The target is the DCN1-like protein from Boreoeutheria.

Target sequence: MNKLKSSQKDKVQQFMIFTQSSEKTAVSCLFQNDWKLDVATDNFFQNPKLYVRESLKGSLDRKNLEQLYNRYKDPHDENKIGVDGIQQFCDDLALDPASISVLIIAWKFRAATQCEFSKQEFMDSMTELGCDSIAKLKAQITKMEKELKEPG

Starting minibinder sequence: PPPLFFFGSPRYPRETYPTPREGVEAYLEYLRNHVEEQGPSGDPLIRHAFRNFARYAREAYGEEHREELDRLIAEAERRLEEAMRERRARQ

Co-folded model of the target and the binder:
Amino acid sequence: MNKLKSSQKDKVQQFMIFTQSSEKTAVSCLFQNDWKLDVATDNFFQNPKLYVRESLKGSLDRKNLEQLYNRYKDPHDENKIGVDGIQQFCDDLALDPASISVLIIAWKFRAATQCEFSKQEFMDSMTELGCDSIAKLKAQITKMEKELKEPG
Amino acid sequence: PPPLFFFGSPRYPRETYPTPREGVEAYLEYLRNHVEEQGPSGDPLIRHAFRNFARYAREAYGEEHREELDRLIAEAERRLEEAMRERRARQ
């Protein structure tokens, strides 16, 4: 990043060489470990997916995502979204049943159980997509629809 | 708008399509429309959707229909793949 000090830029370069990671991952991991290269490198190899996920979390409003989940959660089981919540979710997205968007959502949200999402599945899927609002999710769906129409 | 097998609700398939044949044919027709609309780039997504449907249909129609459903699913998969091949032949 252009906002890094010279000493920090050097640590980012060394981290990237040692871990073969992206610059974004290197900055995130170094930041979380007080810019101590040896500590950050050790933590990266122990938990590489954690540091990628932490970088994504830094760009999302957790409160907004929790409020969104609460809109859809089952009134009798707060740890899942049931049939009625899924219907409301689709309605909020204004999903066209004739559109490929229905299949894209089913693919990206990887529902493990028929007609429900666990809270963790919802939170993980939204985080992976970089979305903490319906508006952001609609934009991602539109982007993915356009990408599907492009050959290869 | 007609109900879809979105997220594979067991209540929706059996309530709307009481027999395995009705359910499988409805979903196959839905997916065939996407085969024509999306071209080859959509084929992996459409195959994924069919496999999700098959898993949910086995659950929704129950064990007493398992053998018939498995035959219908296998036939529907062959028909879906043929639709993909036929579309490619027209390009």
């Amino acid at each position: 990043m252009n906002k890094l000090k010279s000493s920090q830029k050097d640590k980012v370069q060394q981290f990237m060489i040692f871990t073969q990671s992206s610059e974004k991952t290197a900055v995130s991991c170094l930041f979380q470990n007080d810019w101590k290269l040896d500590v950050a490198t050790d933590n990266f190899f122990q938990n590489p997916k954690l540091y990628v996920r932490e970088s994504l979390k830094g760009s999302l409003d957790r409160k907004n995502l929790e409020q969104l989940y609460n809109r859809y959660k089952d009134p009798h089981d707060e740890n899942k979204i049931g049939v009625d919540g899924i219907q409301q979710f689709c309605d909020d997205l204004a999903l066209d049943p004739a559109s490929i968007s229905v299949l894209i959502i089913a693919w990206k949200f990887r529902a493990a159980t028929q007609c429900e999402f666990s809270k963790q599945e919802f939170m993980d899927s939204m985080t992976e997509l970089g979305c903490d609002s319906i508006a952001k999710l609609k934009a991602q769906i539109t982007k993915m629809e356009k990408e599907l129409k492009e050959p290869g | 708008p007609p109900p879809l097998f979105f997220f594979g609700s067991p209540r929706y398939p059996r309530e709307t399509y009481p027999t395995p044949r009705e359910g499988v044919e409805a979903y196959l027709e839905y997916l065939r429309n996407h085969v024509e609309e999306q071209g080859p780039s959509g084929d992996p997504l459409i195959r994924h959707a069919f496999r999700n449907f098959a898993r949910y249909a086995r659950e929704a129609y129950g064990e007493e229909h398992r053998e018939e459903l498995d035959r219908l699913i296998a036939e529907a998969e062959r028909r879906l793949e043929e639709a993909m091949r036929e579309r490619r032949a027209r390009q």

All structures and outcomes described here are model predictions, and experiments might show different effects on binding.

## Variant 1: Gln38Lys/Asn52Asp

Gln38Lys/Asn52Asp is predicted to destabilize the complex with the target. Lysine rests against the target's Ile100 as glutamine does, and aspartate, like asparagine, only grazes the target's Ala106. The contacts therefore leave the result unexplained, although new charges beside nonpolar surface may be unfavorable. The starting design remains the incumbent, the best design so far.

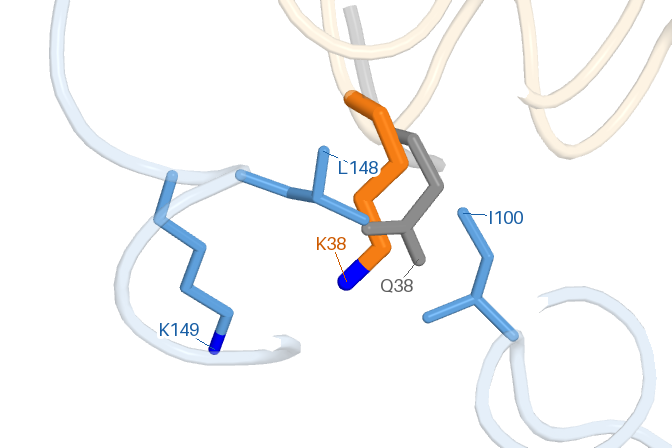
Gln38Lys near the target's Ile100, Leu148 and Lys149, with the old side chain gray, the new one orange and target residues blue. The close-ups each come from a single predicted structure, whose polar contacts are dashed; the text goes by what most predictions agree on, which may be fewer bonds.

## Variant 2: His34Leu

The His34Leu variant is modelled as neither a stronger nor a weaker binder than the incumbent. Leucine covers the same target residues as histidine: Ser99, Ile100 and Leu103. Elsewhere, the binder's Phe7 loses a backbone hydrogen bond to the target's Cys115, while its Gln38 reaches the target's Lys149. Added hydrophobicity here seems to bring no net benefit, and histidine stays.

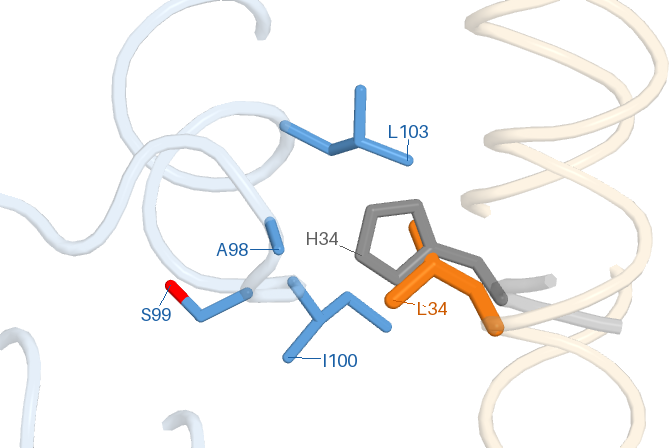
His34Leu with the target's Ala98, Ser99, Ile100 and Leu103.

## Variant 3: Gln38Tyr/Leu45Val

According to the prediction, Gln38Tyr/Leu45Val makes the binder better at holding the target. Glutamine meets only the target's Ile100, whereas the broad tyrosine ring also reaches Leu148 and Lys149. In the binder's second helix, the shorter valine gives up Ile100 but keeps the target's Leu103, Ile104 and Trp107. The binder also repositions, and its Ser9 gains a hydrogen bond to the target's Gln114. Wider nonpolar coverage may explain the gain, though neither mutation can be credited alone. This variant becomes the incumbent.

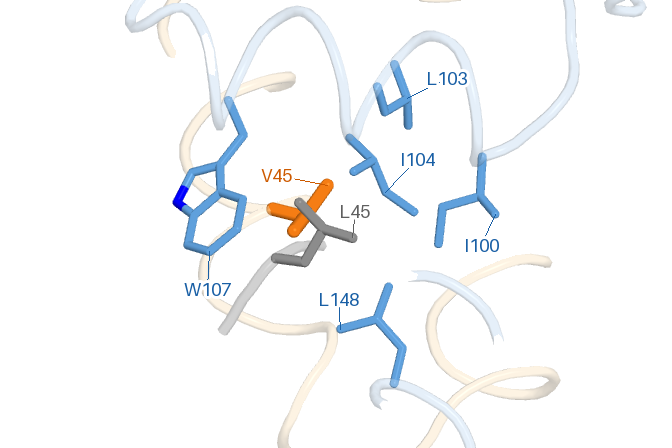
Leu45Val among the target's Ile100, Leu103, Ile104, Trp107 and Leu148.

## Variant 4: Phe5Met/His48Tyr

With Phe5Met/His48Tyr, the binder likely ranks below the incumbent. Methionine abandons the target's Val83, on which phenylalanine rests, and only brushes Cys115. Tyrosine preserves histidine's contacts with the target's Ala106, Trp107 and Ala111 and adds Arg110. The cost may thus lie in the binder's N-terminal loop, where Phe6, Ser9 and Arg11 also lose contacts. Neither mutation is kept.

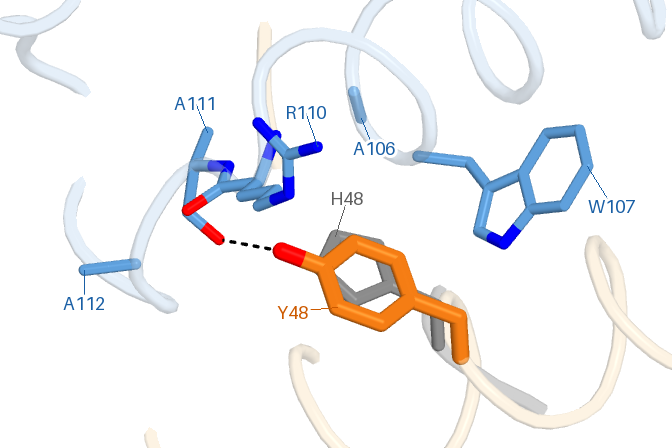
His48Tyr beside the target's Ala106, Trp107, Arg110 and Ala111.

## Variant 5: Pro3Leu/Tyr30Thr

Pro3Leu/Tyr30Thr does essentially nothing to predicted binding. Leucine reaches the target's Val102, where proline has no lasting contact. The small threonine, however, loses tyrosine's hydrogen bond to the backbone of the target's Ala98 and its packing against Leu103. Gains and losses may cancel as the binder shifts, and the incumbent stands.

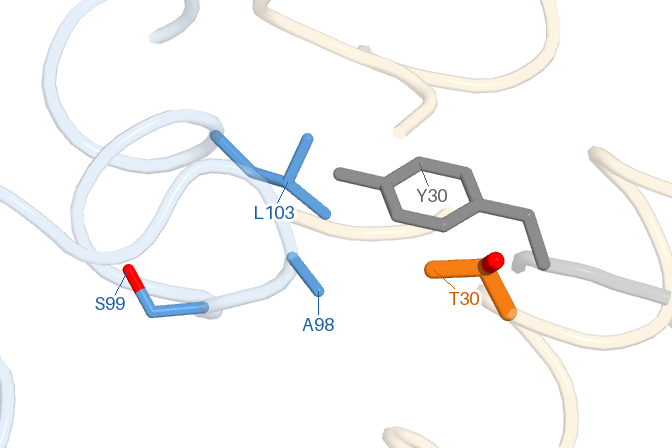
Tyr30Thr with the target's Ala98, Ser99 and Leu103.

## Variant 6: His48Met/Ala49Met

His48Met/Ala49Met greatly destabilizes the modelled complex. In the incumbent, histidine lies against the target's Ala106 and Trp107 and hydrogen-bonds to the Ala111 backbone, while alanine sits against Leu103. The variant cannot be placed reliably on the target, so its contacts are unknown. Methionine cannot supply histidine's hydrogen bond and may be too large for alanine's site. Both mutations are discarded.

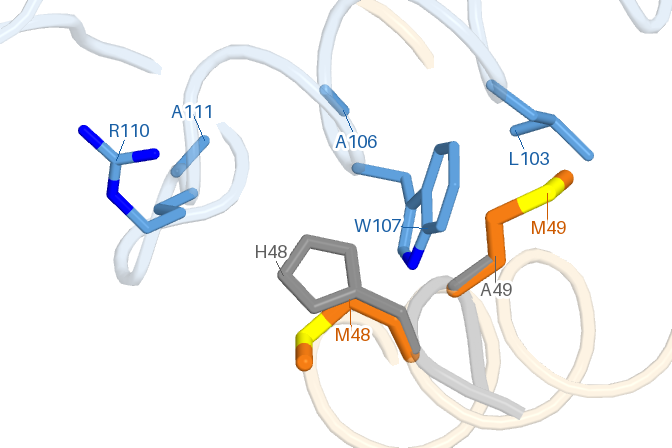
His48Met/Ala49Met laid onto the earlier design's pose, near the target's Leu103, Ala106, Trp107 and Ala111.

## Variant 7: Phe7Leu/Ser9Arg

The Phe7Leu/Ser9Arg variant is predicted to be a weaker binder than the incumbent. Phenylalanine occupies a largely hydrophobic site formed by the target's Val102, Ala106, Ala111, Gln114 and Phe117; in the shifted complex, leucine merely skims Ile86 and Cys90. Arginine forfeits serine's hydrogen bond to the target's Gln114, and the binder's Arg11 loses its salt bridge with the target's Asp84. The loop appears to have lost its anchorage, and the incumbent is retained.

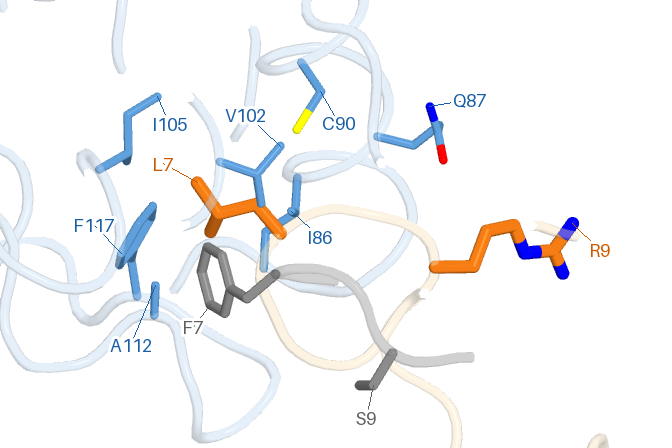
Phe7Leu/Ser9Arg with target residues including Ile86, Gln87, Cys90, Val102 and Phe117.

## Variant 8: Arg11Leu/His34Lys

By prediction, Arg11Leu/His34Lys leaves the binder worse at holding the target. Arginine lies along the target's Val83 and pairs with the acidic Asp84, whereas the uncharged leucine makes no stable contact. Lysine trades histidine's packing on the target's Ile100 for contact with Ser99 and a hydrogen bond to the Ala98 backbone. That bond apparently cannot offset the losses as the binder moves, and neither mutation is adopted.

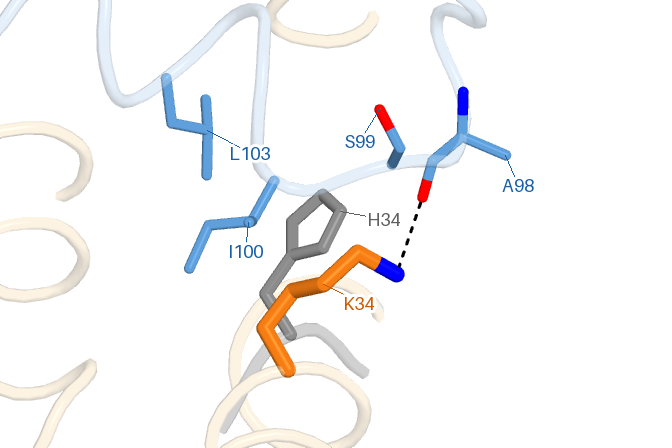
His34Lys near the target's Ala98, Ser99, Ile100 and Leu103.

## Variant 9: His34Met

His34Met is expected to place the binder below the incumbent. Methionine keeps the target's Ile100 and adds Ser99, but the binder shifts. Its Phe6, Phe7 and Ser9 lose contact with the target's Ile86, Ala106 and Gln114, respectively. These distant losses may outweigh the new contacts around Ile100, and histidine again stays.

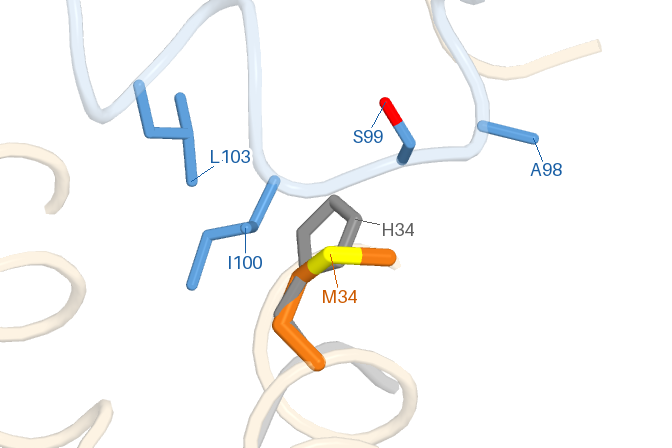
His34Met beside the target's Ala98, Ser99, Ile100 and Leu103.

## Variant 10: Phe6Met/Phe7Arg

Relative to the incumbent, Phe6Met/Phe7Arg reduces computed binding. The binder's Phe6 covers the target's Val83, Ile86 and Cys115, and Phe7 fills the neighboring hydrophobic site. Neither replacement holds a steady contact in the repositioned complex. A charged arginine is probably ill suited to this surface, and flexible methionine may substitute poorly for a rigid ring. Both phenylalanines are retained.

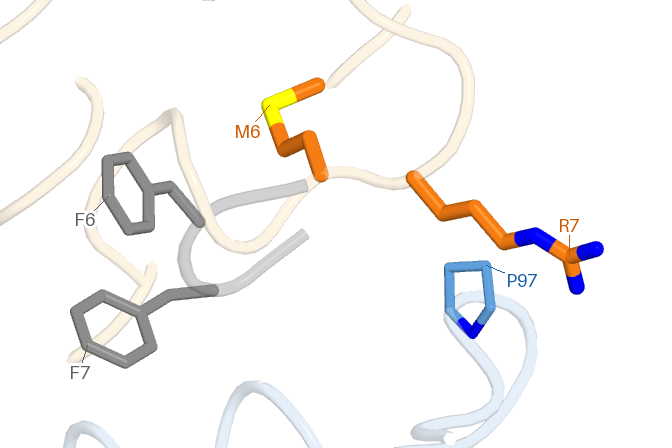
Phe6Met/Phe7Arg near the target's Pro97, with the old binder laid onto the new pose.

## Variant 11: His48Phe/Asn52Val

His48Phe/Asn52Val is predicted to make the complex less stable. Histidine and asparagine both hydrogen-bond to the backbone of the target's Ala111. Phenylalanine still lies against the target's Ala106 and Trp107, but neither new side chain can form that bond, and valine makes no persistent contact. The exposed backbone seems to favor polar partners, though the binder's Ser9 and Arg11 also lose contacts. The incumbent is unchanged.

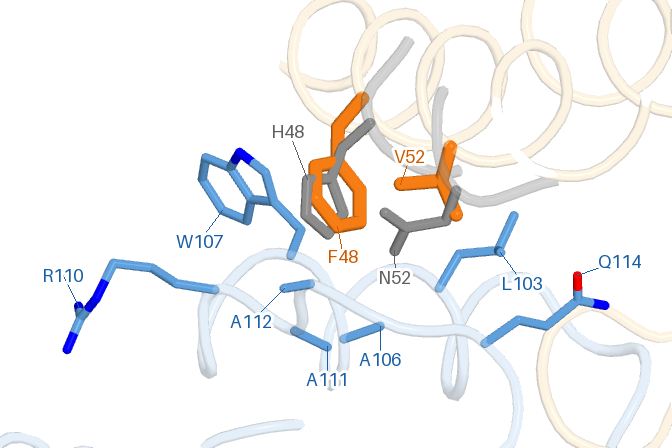
His48Phe/Asn52Val with target residues including Ala106, Trp107, Ala111 and Ala112.

## Variant 12: Ser9Thr

The Ser9Thr variant is predicted to bind about as strongly as the incumbent. Threonine retains a hydroxyl and the hydrogen bond to the target's Gln114, although serine's packing against that residue disappears. Either small hydroxyl side chain appears adequate, and serine is kept.

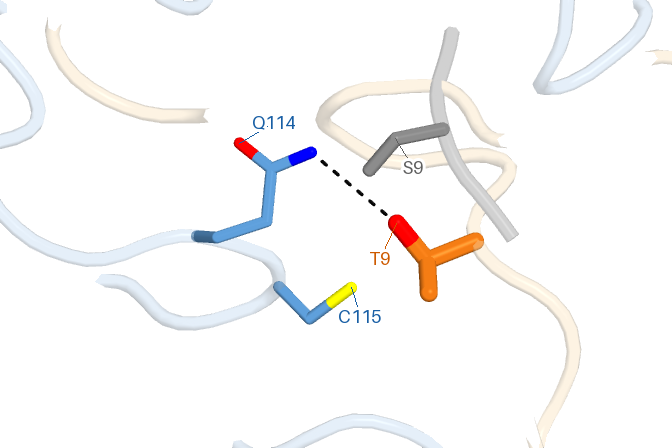
Ser9Thr beside the target's Gln114 and Cys115.

## Variant 13: Phe7Leu/Phe53Leu

According to the model, Phe7Leu/Phe53Leu makes the binder worse at holding the target. As the binder shifts, Leu7 contacts the target's Val102, Ile105 and Ala106 but loses Ala111, Gln114 and Phe117. Position 53 gives up only a glancing contact with the target's Gln114. Incomplete filling of the Phe7 site is a plausible cause, though not an isolated one. The variant is set aside.

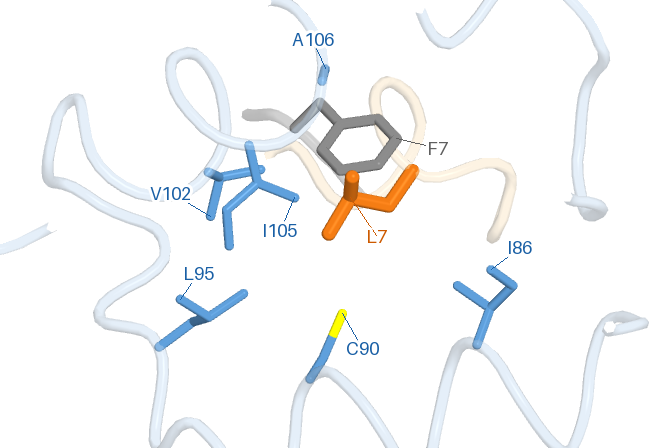
Phe7Leu near the target's Ile86, Cys90, Val102, Ile105 and Ala106, with the old binder laid onto the new pose.

## Variant 14: Phe7Trp/His34Ile

With Phe7Trp/His34Ile, the binder likely falls below the incumbent. Tryptophan newly reaches the target's Ile86, Phe89, Cys90 and Ile105 while leaving Val102 and Gln114, and isoleucine adds Ser99 to the Ile100 contact. Yet the binder moves, and its Phe6, Ser9 and Arg11 all lose contacts. The larger ring may be accommodated only at its neighbors' expense, although isoleucine could also contribute. Neither is carried forward.

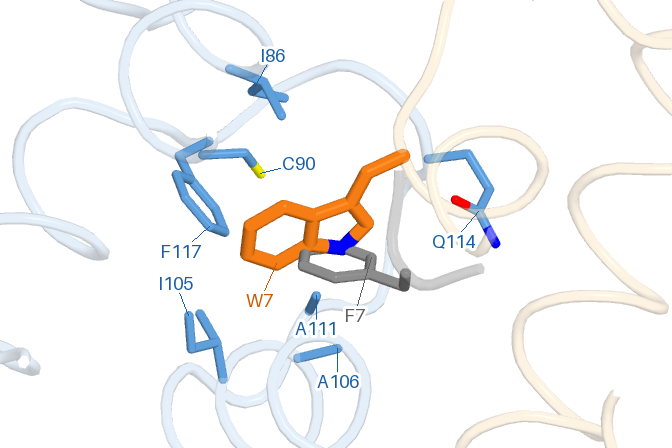
Phe7Trp among target residues including Ile86, Cys90, Ile105, Ala106 and Phe117, with the old binder laid onto the new pose.

## Variant 15: Gly8Tyr/Phe53Tyr

The predicted effect of Gly8Tyr/Phe53Tyr is to reduce binding. Position 8 exchanges faint contacts with the target's Pro97 and Leu103 for an equally faint one with Cys115, and position 53 loses its slight touch on Gln114. The binder's Ser9 hydrogen bond and Arg11 salt bridge both disappear, suggesting that the loop may need glycine's small size or flexibility. The incumbent stays.

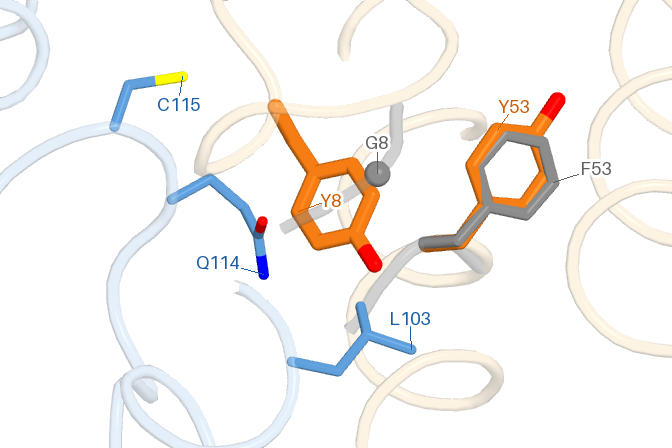
Gly8Tyr/Phe53Tyr near the target's Leu103, Gln114 and Cys115, with the old binder laid onto the new pose.

## Variant 16: Leu31Tyr/Arg55Leu

Leu31Tyr/Arg55Leu is predicted to destabilize the complex severely. Tyrosine presses on the target's Leu103, which Leu31 only grazes, while Leu55 cannot reproduce arginine's hydrogen bond to the backbone of the target's Ala112. The binder's Ser9 also loses its bond to the target's Gln114. Lost polar anchoring or crowding at position 31 may contribute, but the contacts do not fully explain so large a drop. Both mutations are dropped.

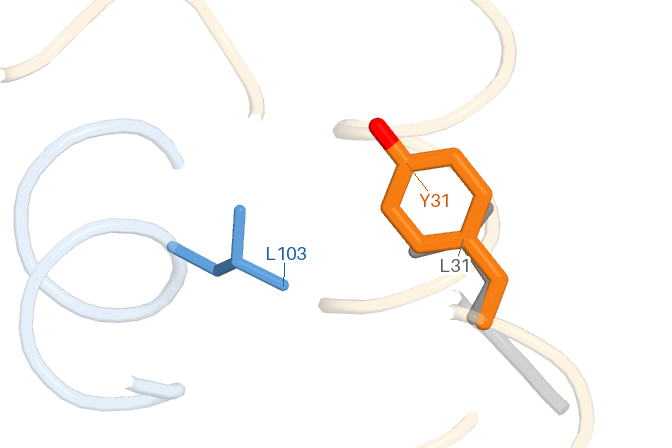
Leu31Tyr beside the target's Leu103.

## Variant 17: His34Tyr

The His34Tyr variant is modelled as a stronger binder than the incumbent. Histidine touches only the target's Ile100; tyrosine packs against both Ile100 and Leu103 and hydrogen-bonds to the backbone at Ala98 and Ile100. Leucine, methionine and isoleucine offer packing without such bonds, and lysine bonds but loses the Ile100 packing, so the combination of ring and hydroxyl probably accounts for the gain. This variant becomes the incumbent.

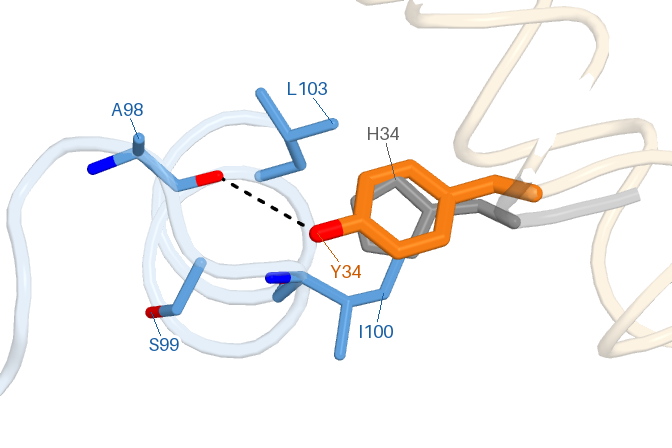
His34Tyr with the target's Ala98, Ser99, Ile100 and Leu103.

## Variant 18: Tyr38Met/Pro44Gly

According to the prediction, Tyr38Met/Pro44Gly improves the binder's hold on the target. Methionine preserves tyrosine's contacts with the target's Ile100, Leu148 and Lys149, while glycine gives up most of proline's contact with Trp107. The gains appear elsewhere: the binder's Phe6 reaches the target's Cys90 and Pro97, and Phe7 forms a backbone hydrogen bond with Pro97. Added flexibility may let the binder settle more closely, but the local contacts do not explain the result or separate the mutations. Both are kept.

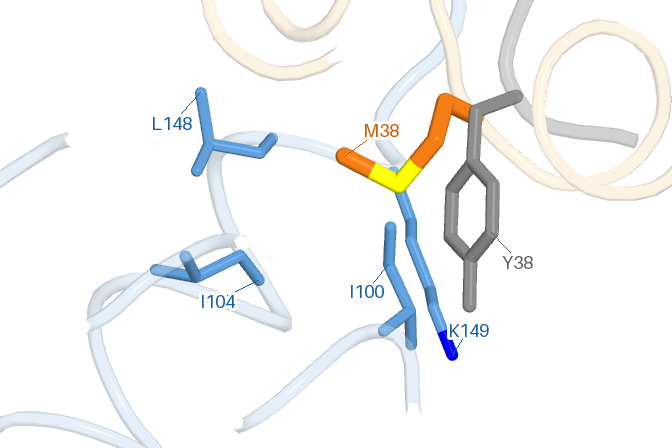
Tyr38Met among the target's Ile100, Ile104, Leu148 and Lys149.

## What the target favors

The best design overall differs from the start by His34Tyr/Gln38Met/Pro44Gly/Leu45Val. It is predicted to bind far better, with a confidently modelled interface.

Final sequence: PPPLFFFGSPRYPRETYPTPREGVEAYLEYLRNYVEEMGPSGDGVIRHAFRNFARYAREAYGEEHREELDRLIAEAERRLEEAMRERRARQ

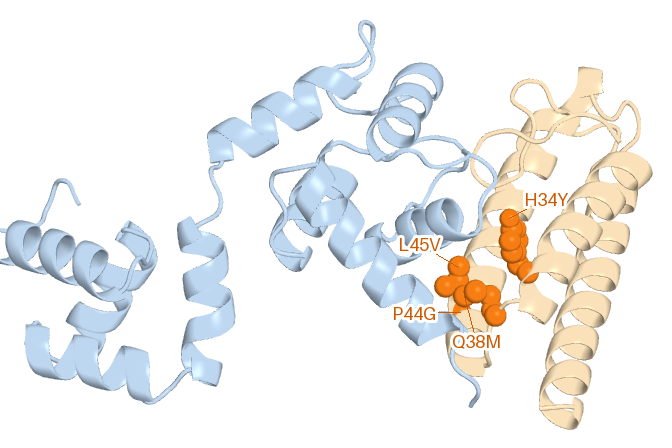
The whole final complex, with the target pale blue, the binder pale orange and side chains that differ from the start as orange spheres.

In the binder's N-terminal loop, the predictions favor phenylalanines at positions 5 to 7, covering the target's hydrophobic surface from Val83 and Ile86 to Val102, Ala106 and Phe117. Smaller, larger and charged replacements for Phe7 all fare worse, though always alongside another mutation. The loop also appears to suit glycine at 8, a small hydroxyl side chain at 9 for the target's Gln114, and arginine at 11 for its Asp84.

The clearest single preference is tyrosine at binder position 34, which combines packing with hydrogen bonds to the target's backbone. Methionine or tyrosine at 38 spans the target's Ile100, Leu148 and Lys149, and the compact Val45 and Ala49 fit against its Leu103 helix. The binder's His48, Asn52 and Arg55 supply hydrogen-bond donors to the backbone of the target's Ala111 and Ala112.

The predictions disfavor replacing those donors with nonpolar side chains and adding charge against hydrophobic patches. The largest losses also involve added bulk facing the target's Leu103, at binder positions 31 and 49, although each comes with the loss of a donor. An extra local contact seldom appears worthwhile if it unseats the phenylalanine loop.